# Minibinder mutants against a DUF6973 domain-containing protein

The target is a DUF6973 domain-containing protein from Pseudomonadota, possibly one domain of it.

Target sequence: MSSSILAQYEQLTPQERNYITSHPHHALTIRQSKETAFEATKARFGFNGRNDKSDAFRHCFWSAILARDIGYANALRFTTAHESSLINPKNEKAMDLHNNSVGLVIGRQGGSDQILSHRCMEALVSRRLTVLIP

Starting binder: NRRRRILRDFLRKLGELLRLFLGSIVAIANLRRKMRRHRRDNADADPDIRRDFDAYFDRRLARKIEENEQLAREIVELIRSFRREMRAA

Computed backbone of the complex, before any changes:
């Protein structure tokens, strides 16, 4: 069952919606990068968890894809907007922002999805990513 | 009143979908331009590397085209829904 693109857009944070309003040509890339990151996470870990190793990998990889595809500065802006929910606990936000920052550096270097995914796994294994639930 | 609320909601959603739809057309054009540029710049690269890159571009392009078509379908359905709501109001 496909979900409506409009409905998904309406569920974004206000800051994410502001970004997409000013960069509508990035909207599809952002959607596809999120799907790619969730699919790769499920393939590597069997699930998409929260605050665990799979979550750390997913944030790293998603941010890396974005930095490669829409540029480092824009990806930083959008991923920060993604983490702007007031509901999100501060330690979980800090974990996500850190893991996003590692991914942004990796994605700035470029490469295929396979290369970016591999480098994010290297970052996880070498403990460069923050994991709240090991 | 009810009819004004229905029209206002419709215009807001239509504007959002049209912006996303036009953005998707630009995104597809940009991806095709990037693909042509990369093929030119890497014409002498290893065939395995070229093949991997072509497969990557093909997947990304197909997904963007499908989402562009989905946006078009959502615009049509929004118009149909608006007409139903206005008839009921």
């Amino acid at each position: 069952m496909s979900s409506s693109i409009l409905a998904q857009y309406e569920q974004l944070t206000p800051q994410e919606r502001n970004y997409i309003t000013s960069h509508p040509h990035h909207a599809l890339t952002i959607r596809q990068s999120k799907e790619t990151a969730f699919e790769a996470t499920k393939a590597r870990f069997g699930f998409n968890g929260r605050n665990d190793k799979s979550d750390a990998f997913r944030h790293c990889f998603w941010s890396a894809i974005l930095a490669r595809d829409i540029g480092y500065a824009n990806a930083l802006r959008f991923t920060t907007a993604h983490e702007s929910s007031l509901i999100n606990p501060k330690n979980e936000k800090a974990m996500d922002l850190h893991n996003n920052s590692v991914g942004l550096v990796i994605g700035r270097q470029g490469g295929s999805d396979q290369i970016l995914s591999h480098r994010c796994m290297e970052a996880l294994v070498s403990r460069r990513l923050t994991v709240l639930i090991p | 009143n009810r009819r004004r609320r229905i029209l206002r909601d419709f215009l807001r959603k239509l504007g959002e979908l049209l912006r996303l739809f036009l953005g998707s057309i630009v995104a597809i054009a940009n991806l095709r331009r990037k693909m042509r540029r990369h093929r030119r710049d890497n014409a002498d690269a290893d065939p395995d590397i070229r093949r991997d890159f072509d497969a990557y571009f093909d997947r990304r392009l197909a997904r963007k085209i499908e989402e562009n078509e989905q946006l078009a379908r959502e615009i049509v359905e929004l118009i149909r829904s608006f007409r139903r709501e206005m008839r009921a109001a």

All structures and binding effects here are computed rather than measured, so they may be mistaken.

## Contacts along the two binder helices

The first mutant changes binder glycine 23 to tryptophan in helix 1, where the glycine just grazes the target's Pro24 and His25. The mutation is predicted to impair binding severely, and the starting design remains the current lead. The mutant cannot be placed on the target with confidence. A likely reason is that the helix passes too close to the target here to fit a large ring system.

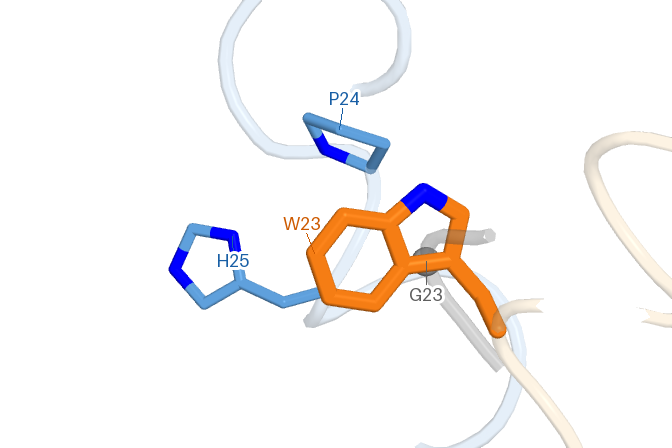
Glycine 23 to tryptophan beside target Pro24 and His25, with the old residue gray, the new one orange and the target's residues blue. Throughout, dashed lines are the polar contacts of just the one model drawn; a bond that most other predictions lack is treated as absent in the text.

In helix 2, the next mutation is tyrosine 56 to aspartate. The tyrosine hydrogen-bonds to the target's Arg68 and rests against both Arg68 and Asp113. The predicted effect is strongly positive, and this mutant becomes the current lead. Asp56 lies against target Ser112 and hydrogen-bonds to the backbone of Asp113. Elsewhere, binder Phe53 reaches target Ile115, binder Arg63 forms a salt bridge with target Glu39, and binder Glu67 meets target Ile5. The shorter side chain may let the helix settle more favorably, outweighing the repulsion between the neighboring aspartates.

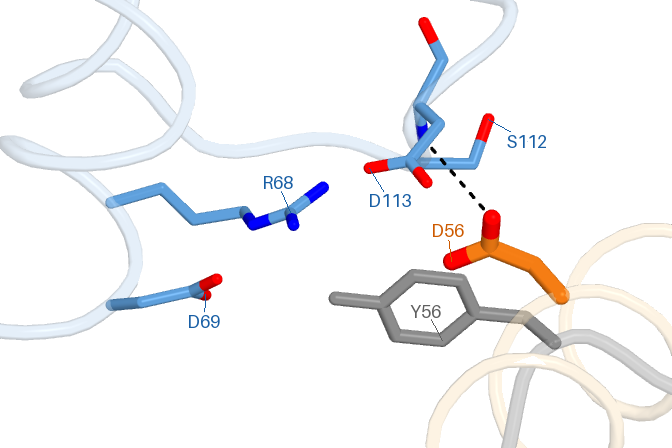
Tyrosine 56 to aspartate, with target Arg68, Asp69, Ser112 and Asp113.

Back in helix 1, glutamate 16 to isoleucine replaces a residue that leans on the target's Tyr9 and sits near its similarly charged Glu10. This mutant is superior by the score, so Ile16 is carried forward with Asp56. The isoleucine contacts target Leu6 as well as Tyr9, although binder Leu20 loses target Tyr9 and binder Glu67 loses target Ile5. The gain probably comes from removing a charge repulsion while giving a hydrophobic patch a nonpolar partner.

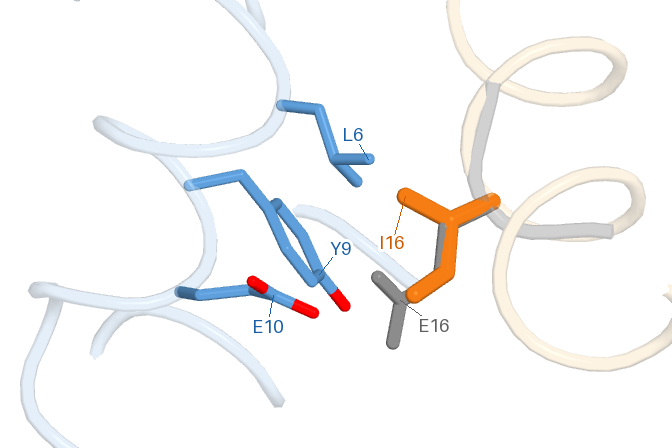
Glutamate 16 to isoleucine, with target Leu6, Tyr9 and Glu10.

## The polar surface around target Gln32 and Asp69

Binder Arg63 in helix 2 touches target Gln32 and shares a backbone hydrogen bond with it. It also hydrogen-bonds to target Thr36 and pairs with Glu39. Changing arginine 63 to tyrosine leaves predicted binding about the same, and the current lead stays. The tyrosine lies against target Gln32 and Glu35 and hydrogen-bonds to the latter. Binder Lys64 trades its hydrogen bond to target Thr29 for simple contact, while binder Glu67 gives up target Gln32 and regains Ile5. Gains and losses appear to cancel.

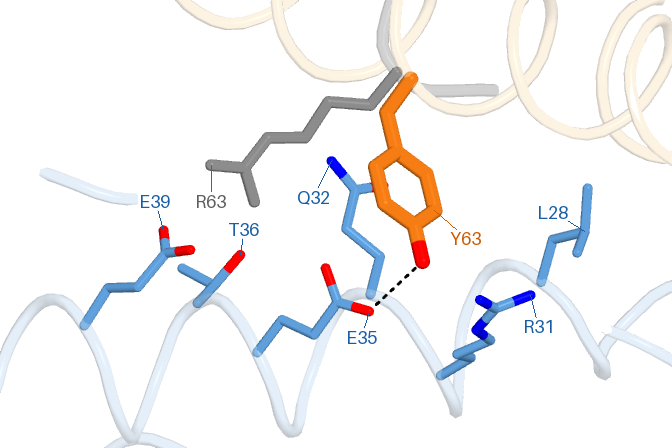
Arginine 63 to tyrosine, with target residues including Gln32, Glu35, Thr36 and Glu39.

Lysine 34 to arginine alters a helix 1 residue that forms a salt bridge with target Asp69 and a hydrogen bond to the backbone of target Arg68. The predicted effect is neutral, and the mutation is not kept. Arginine preserves the salt bridge, rests against Asp69 and bonds to that residue's backbone instead. Either positive side chain seems to serve equally well.

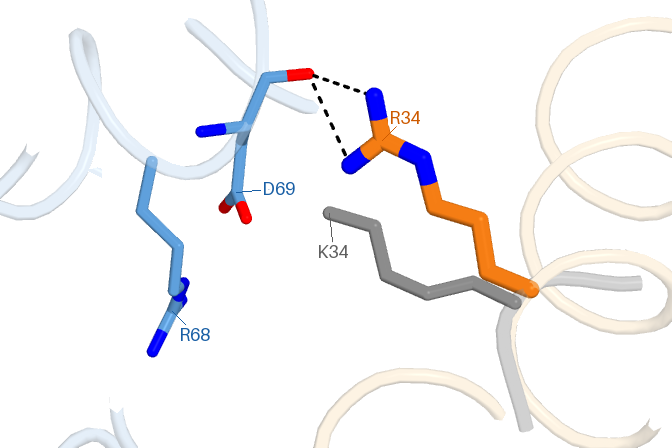
Lysine 34 to arginine, with target Arg68 and Asp69.

Another mutant changes lysine 34 to histidine, starting from the same links to target Arg68 and Asp69. By the score it is level with the current lead, which is retained. The shorter, mostly uncharged histidine makes no lasting contact with the target, suggesting that this salt bridge contributes little overall.

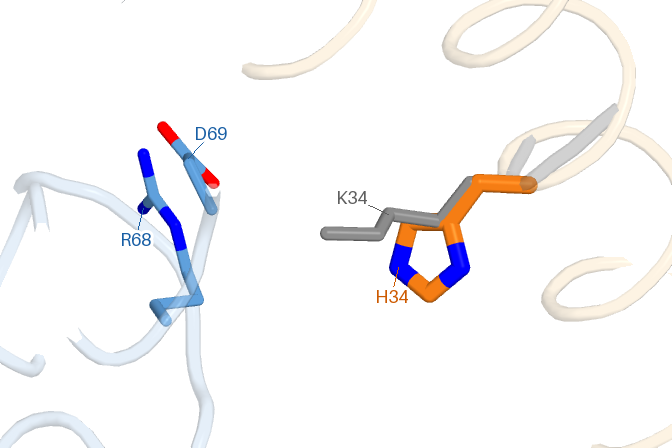
Lysine 34 to histidine, with target Arg68 and Asp69.

Glutamate 67 to glycine removes a side chain from helix 2. The glutamate contacts target Leu28, lies against and hydrogen-bonds to Gln32, and pairs with Arg31, while sitting near the negative Glu35. The mutation is predicted to improve binding and joins Asp56 and Ile16 in the current lead. Gly67 only brushes target Ile5, Leu28 and Gln32. However, binder Leu20 now meets target Pro24, binder Lys64 rests on target Thr29, and binder Gln70 hydrogen-bonds to the backbone of target Ser3. Shedding bulk and a repulsive charge may allow a fit that is worth more than the glutamate's own contacts.

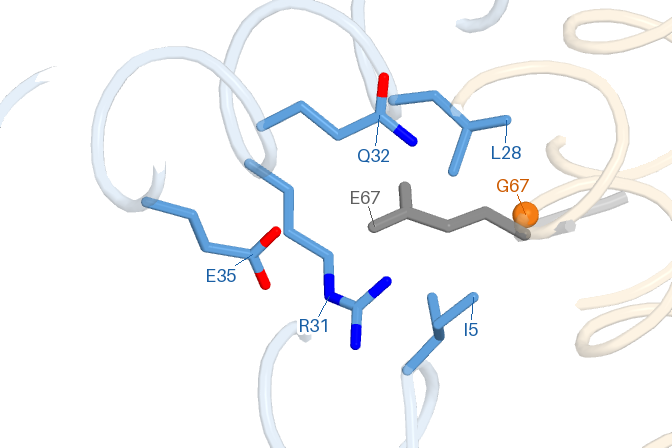
Glutamate 67 to glycine, with target Ile5, Leu28, Arg31, Gln32 and Glu35.

## Near the target's His25 helix and Ser112 loop

Binder Ser24 in helix 1 sits against target Leu28. With serine 24 to glycine, predicted binding hardly moves, so the serine stays. The glycine only skims Leu28, and binder Leu20 loses target Pro24. Binder Asn68 picks up Leu28 and binder Arg63 gains a salt bridge with target Glu35, which may compensate.

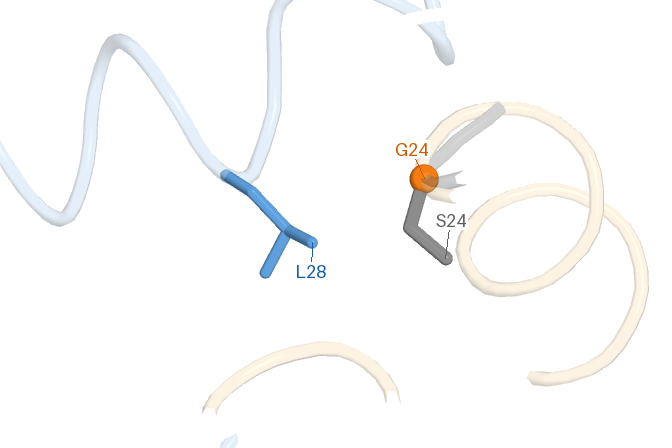
Serine 24 to glycine, with target Leu28.

Phenylalanine 53 to tyrosine adds a hydroxyl to a helix 2 ring that lies across the target's Gly111, Ser112 and Ile115. The mutant is neither superior nor inferior by the score and is set aside. Tyrosine covers the same residues, and its hydroxyl apparently finds no useful partner.

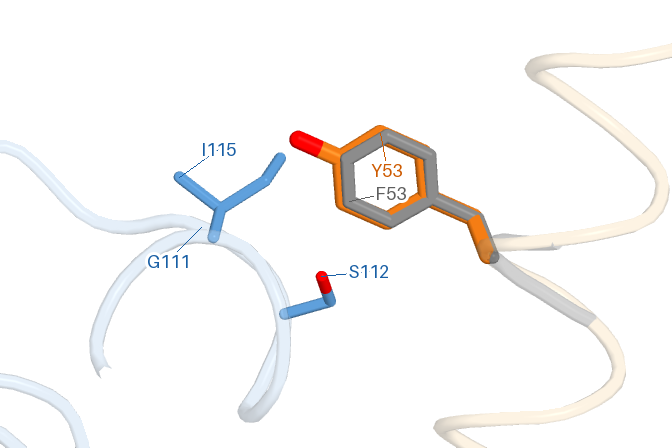
Phenylalanine 53 to tyrosine, with target Gly111, Ser112 and Ile115.

In helix 1, asparagine 30 to serine shortens a residue in glancing contact with target His25. No real change in binding is predicted, and the current lead stands. The serine has no stable target contact, but there is probably little to lose here.

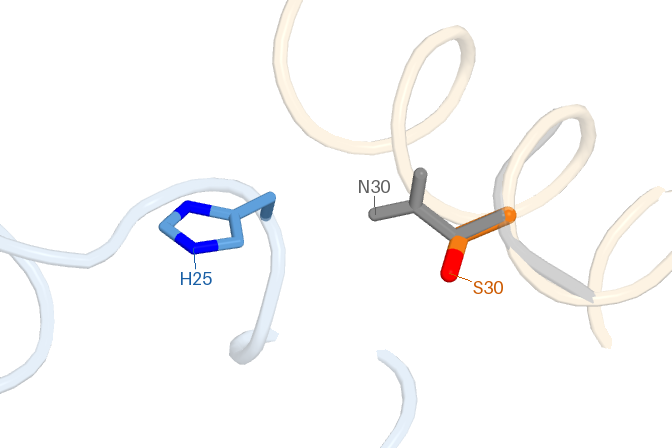
Asparagine 30 to serine, with target His25.

Arginine 59 to valine replaces a helix 2 side chain that only just reaches the target's Asp113 and Gln114. The predicted effect is negligible, so Arg59 remains. Valine does not engage the target, which suggests that the arginine gains little from merely being near an acidic residue.

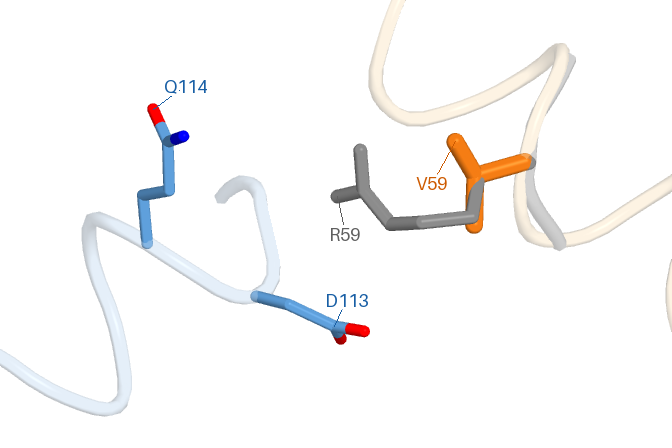
Arginine 59 to valine, with target Asp113 and Gln114.

Phenylalanine 53 to arginine swaps the ring over target Gly111, Ser112 and Ile115 for a flexible, charged chain. This mutant roughly ties with the current lead by the score and is not adopted. Arginine keeps only the Gly111 contact. Taken with the tyrosine result, this implies that an aromatic ring is not essential here.

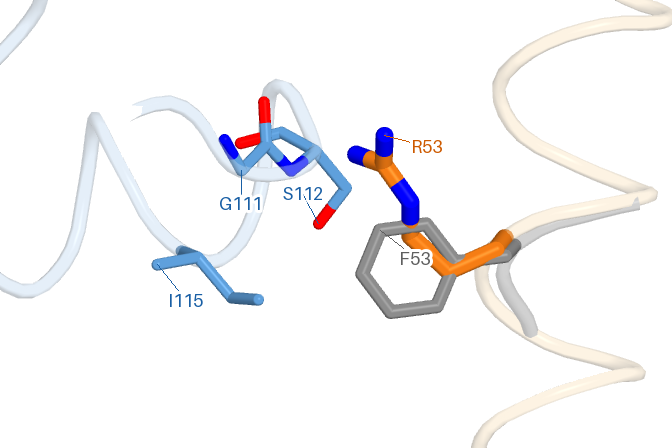
Phenylalanine 53 to arginine, with target Gly111, Ser112 and Ile115.

## The binder loop and the ends of the interface

Alanine 45 to glutamate falls in the loop between the binder's helices, where the alanine has no persistent target contact. Predicted binding is essentially unchanged, and the alanine is kept. The glutamate likewise stays clear of the target, probably facing solvent, and binder Leu20 loses target Pro24 at no evident cost.

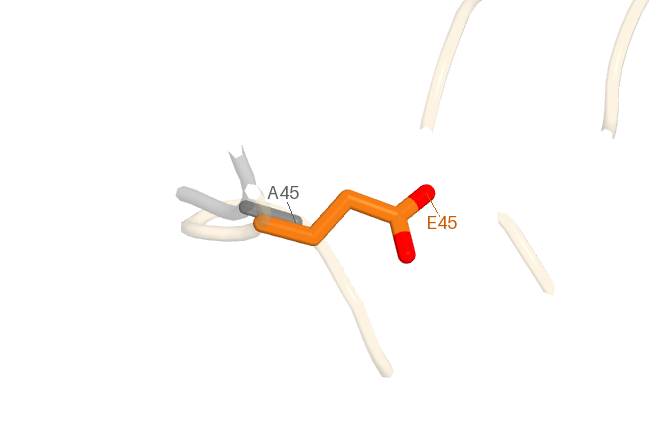
Alanine 45 to glutamate, with no target residue close enough to draw.

Binder Arg12 in helix 1 forms a salt bridge with target Glu10. Mutating arginine 12 to asparagine has a neutral predicted effect, leaving the current lead in place. The asparagine holds no contact with the target. The lost pair may be worth little because water competes well for exposed charges.

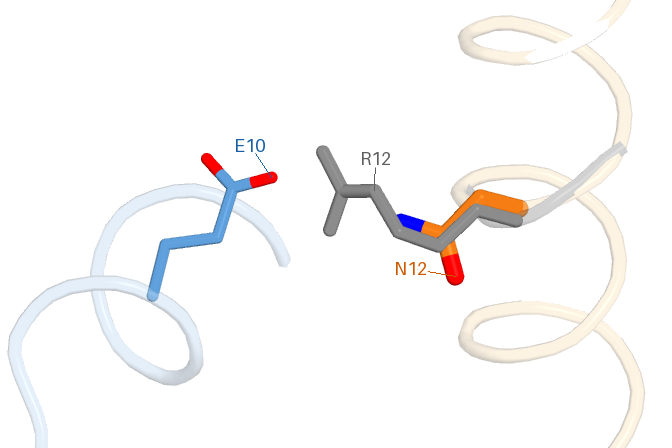
Arginine 12 to asparagine, with target Glu10.

Glutamine 70 to leucine changes a helix 2 residue that touches target Ile5 and hydrogen-bonds to the backbone of target Ser3. The mutant is comparable by the score, and Gln70 stays. Leucine keeps the Ile5 contact without the hydrogen bond. Binder Arg63 gains a salt bridge with target Glu35, while binder Leu20 loses target Pro24 and binder Lys64 loses its bond to target Gln32. These shifts seem to balance.

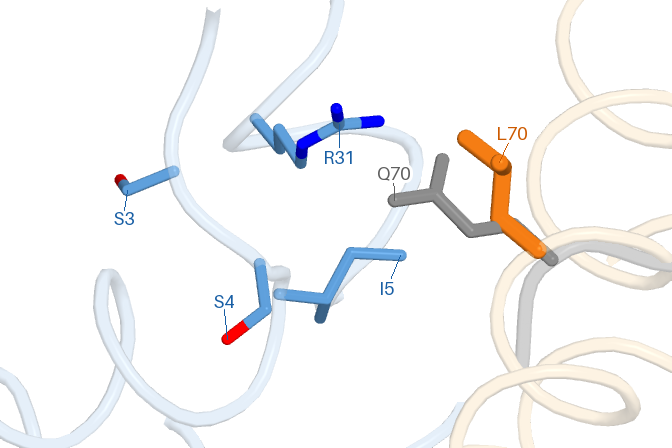
Glutamine 70 to leucine, with target Ser3, Ser4, Ile5 and Arg31.

Lysine 34 to arginine comes up again, now in a binder carrying Gly67, where the lysine's only link is its salt bridge with target Asp69. The mutation is predicted neither to improve nor to impair binding and is not carried forward. Arginine retains the bridge, lies against Asp69 and hydrogen-bonds to the backbones of target Arg68 and Asp69, while binder Gln70 loses its bond to target Ser3. As with the earlier mutants at this position, its contacts appear to count for little.

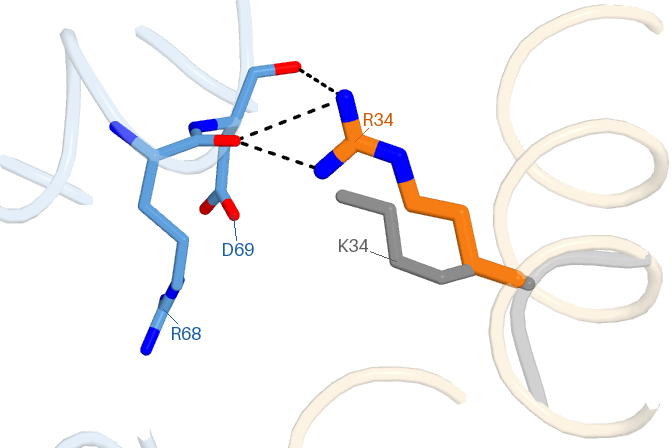
Lysine 34 to arginine, shown against target Arg68 and Asp69.

## The whole interface

The best design overall combines tyrosine 56 to aspartate, glutamate 16 to isoleucine and glutamate 67 to glycine. It is far superior to the starting binder by the score, and its interface is modelled with confidence.

Final binder: NRRRRILRDFLRKLGILLRLFLGSIVAIANLRRKMRRHRRDNADADPDIRRDFDADFDRRLARKIEGNEQLAREIVELIRSFRREMRAA

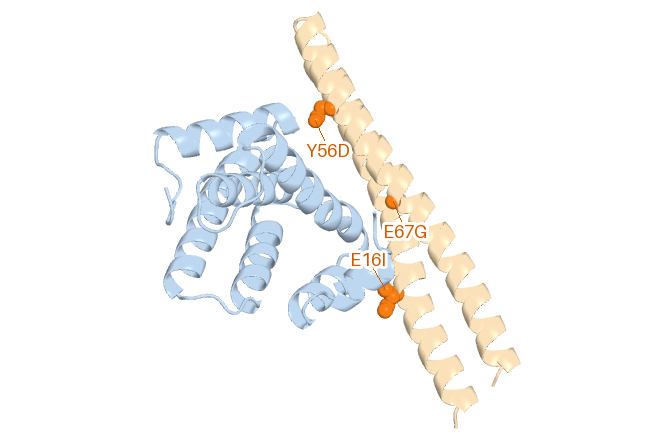
The final complex, with the target pale blue, the binder pale orange and the side chains that differ from the start as orange spheres.

On binder helix 1, the predictions favor a hydrophobic residue such as isoleucine at 16, facing target Leu6 and Tyr9, and retaining glycine at 23. On helix 2, they favor a short hydrogen-bond acceptor such as aspartate at 56, beside the target's Asp113 backbone, and glycine over glutamate at 67. The modelled interface also rests on binder Leu17, Leu71 and Glu74 around target Ile5 and Leu6, binder Arg19 and Val26 near target Pro24 and His25, and polar links from binder Arg60 and Lys64, though no mutant tests these.

Binder positions 12, 24, 30, 34, 45, 53, 59, 63 and 70 tolerate the substitutions tried without predicted gain. The predictions argue against bulk at 23, tyrosine at 56, and glutamate at 16 or 67, where it sits near the target's Glu10 or Glu35.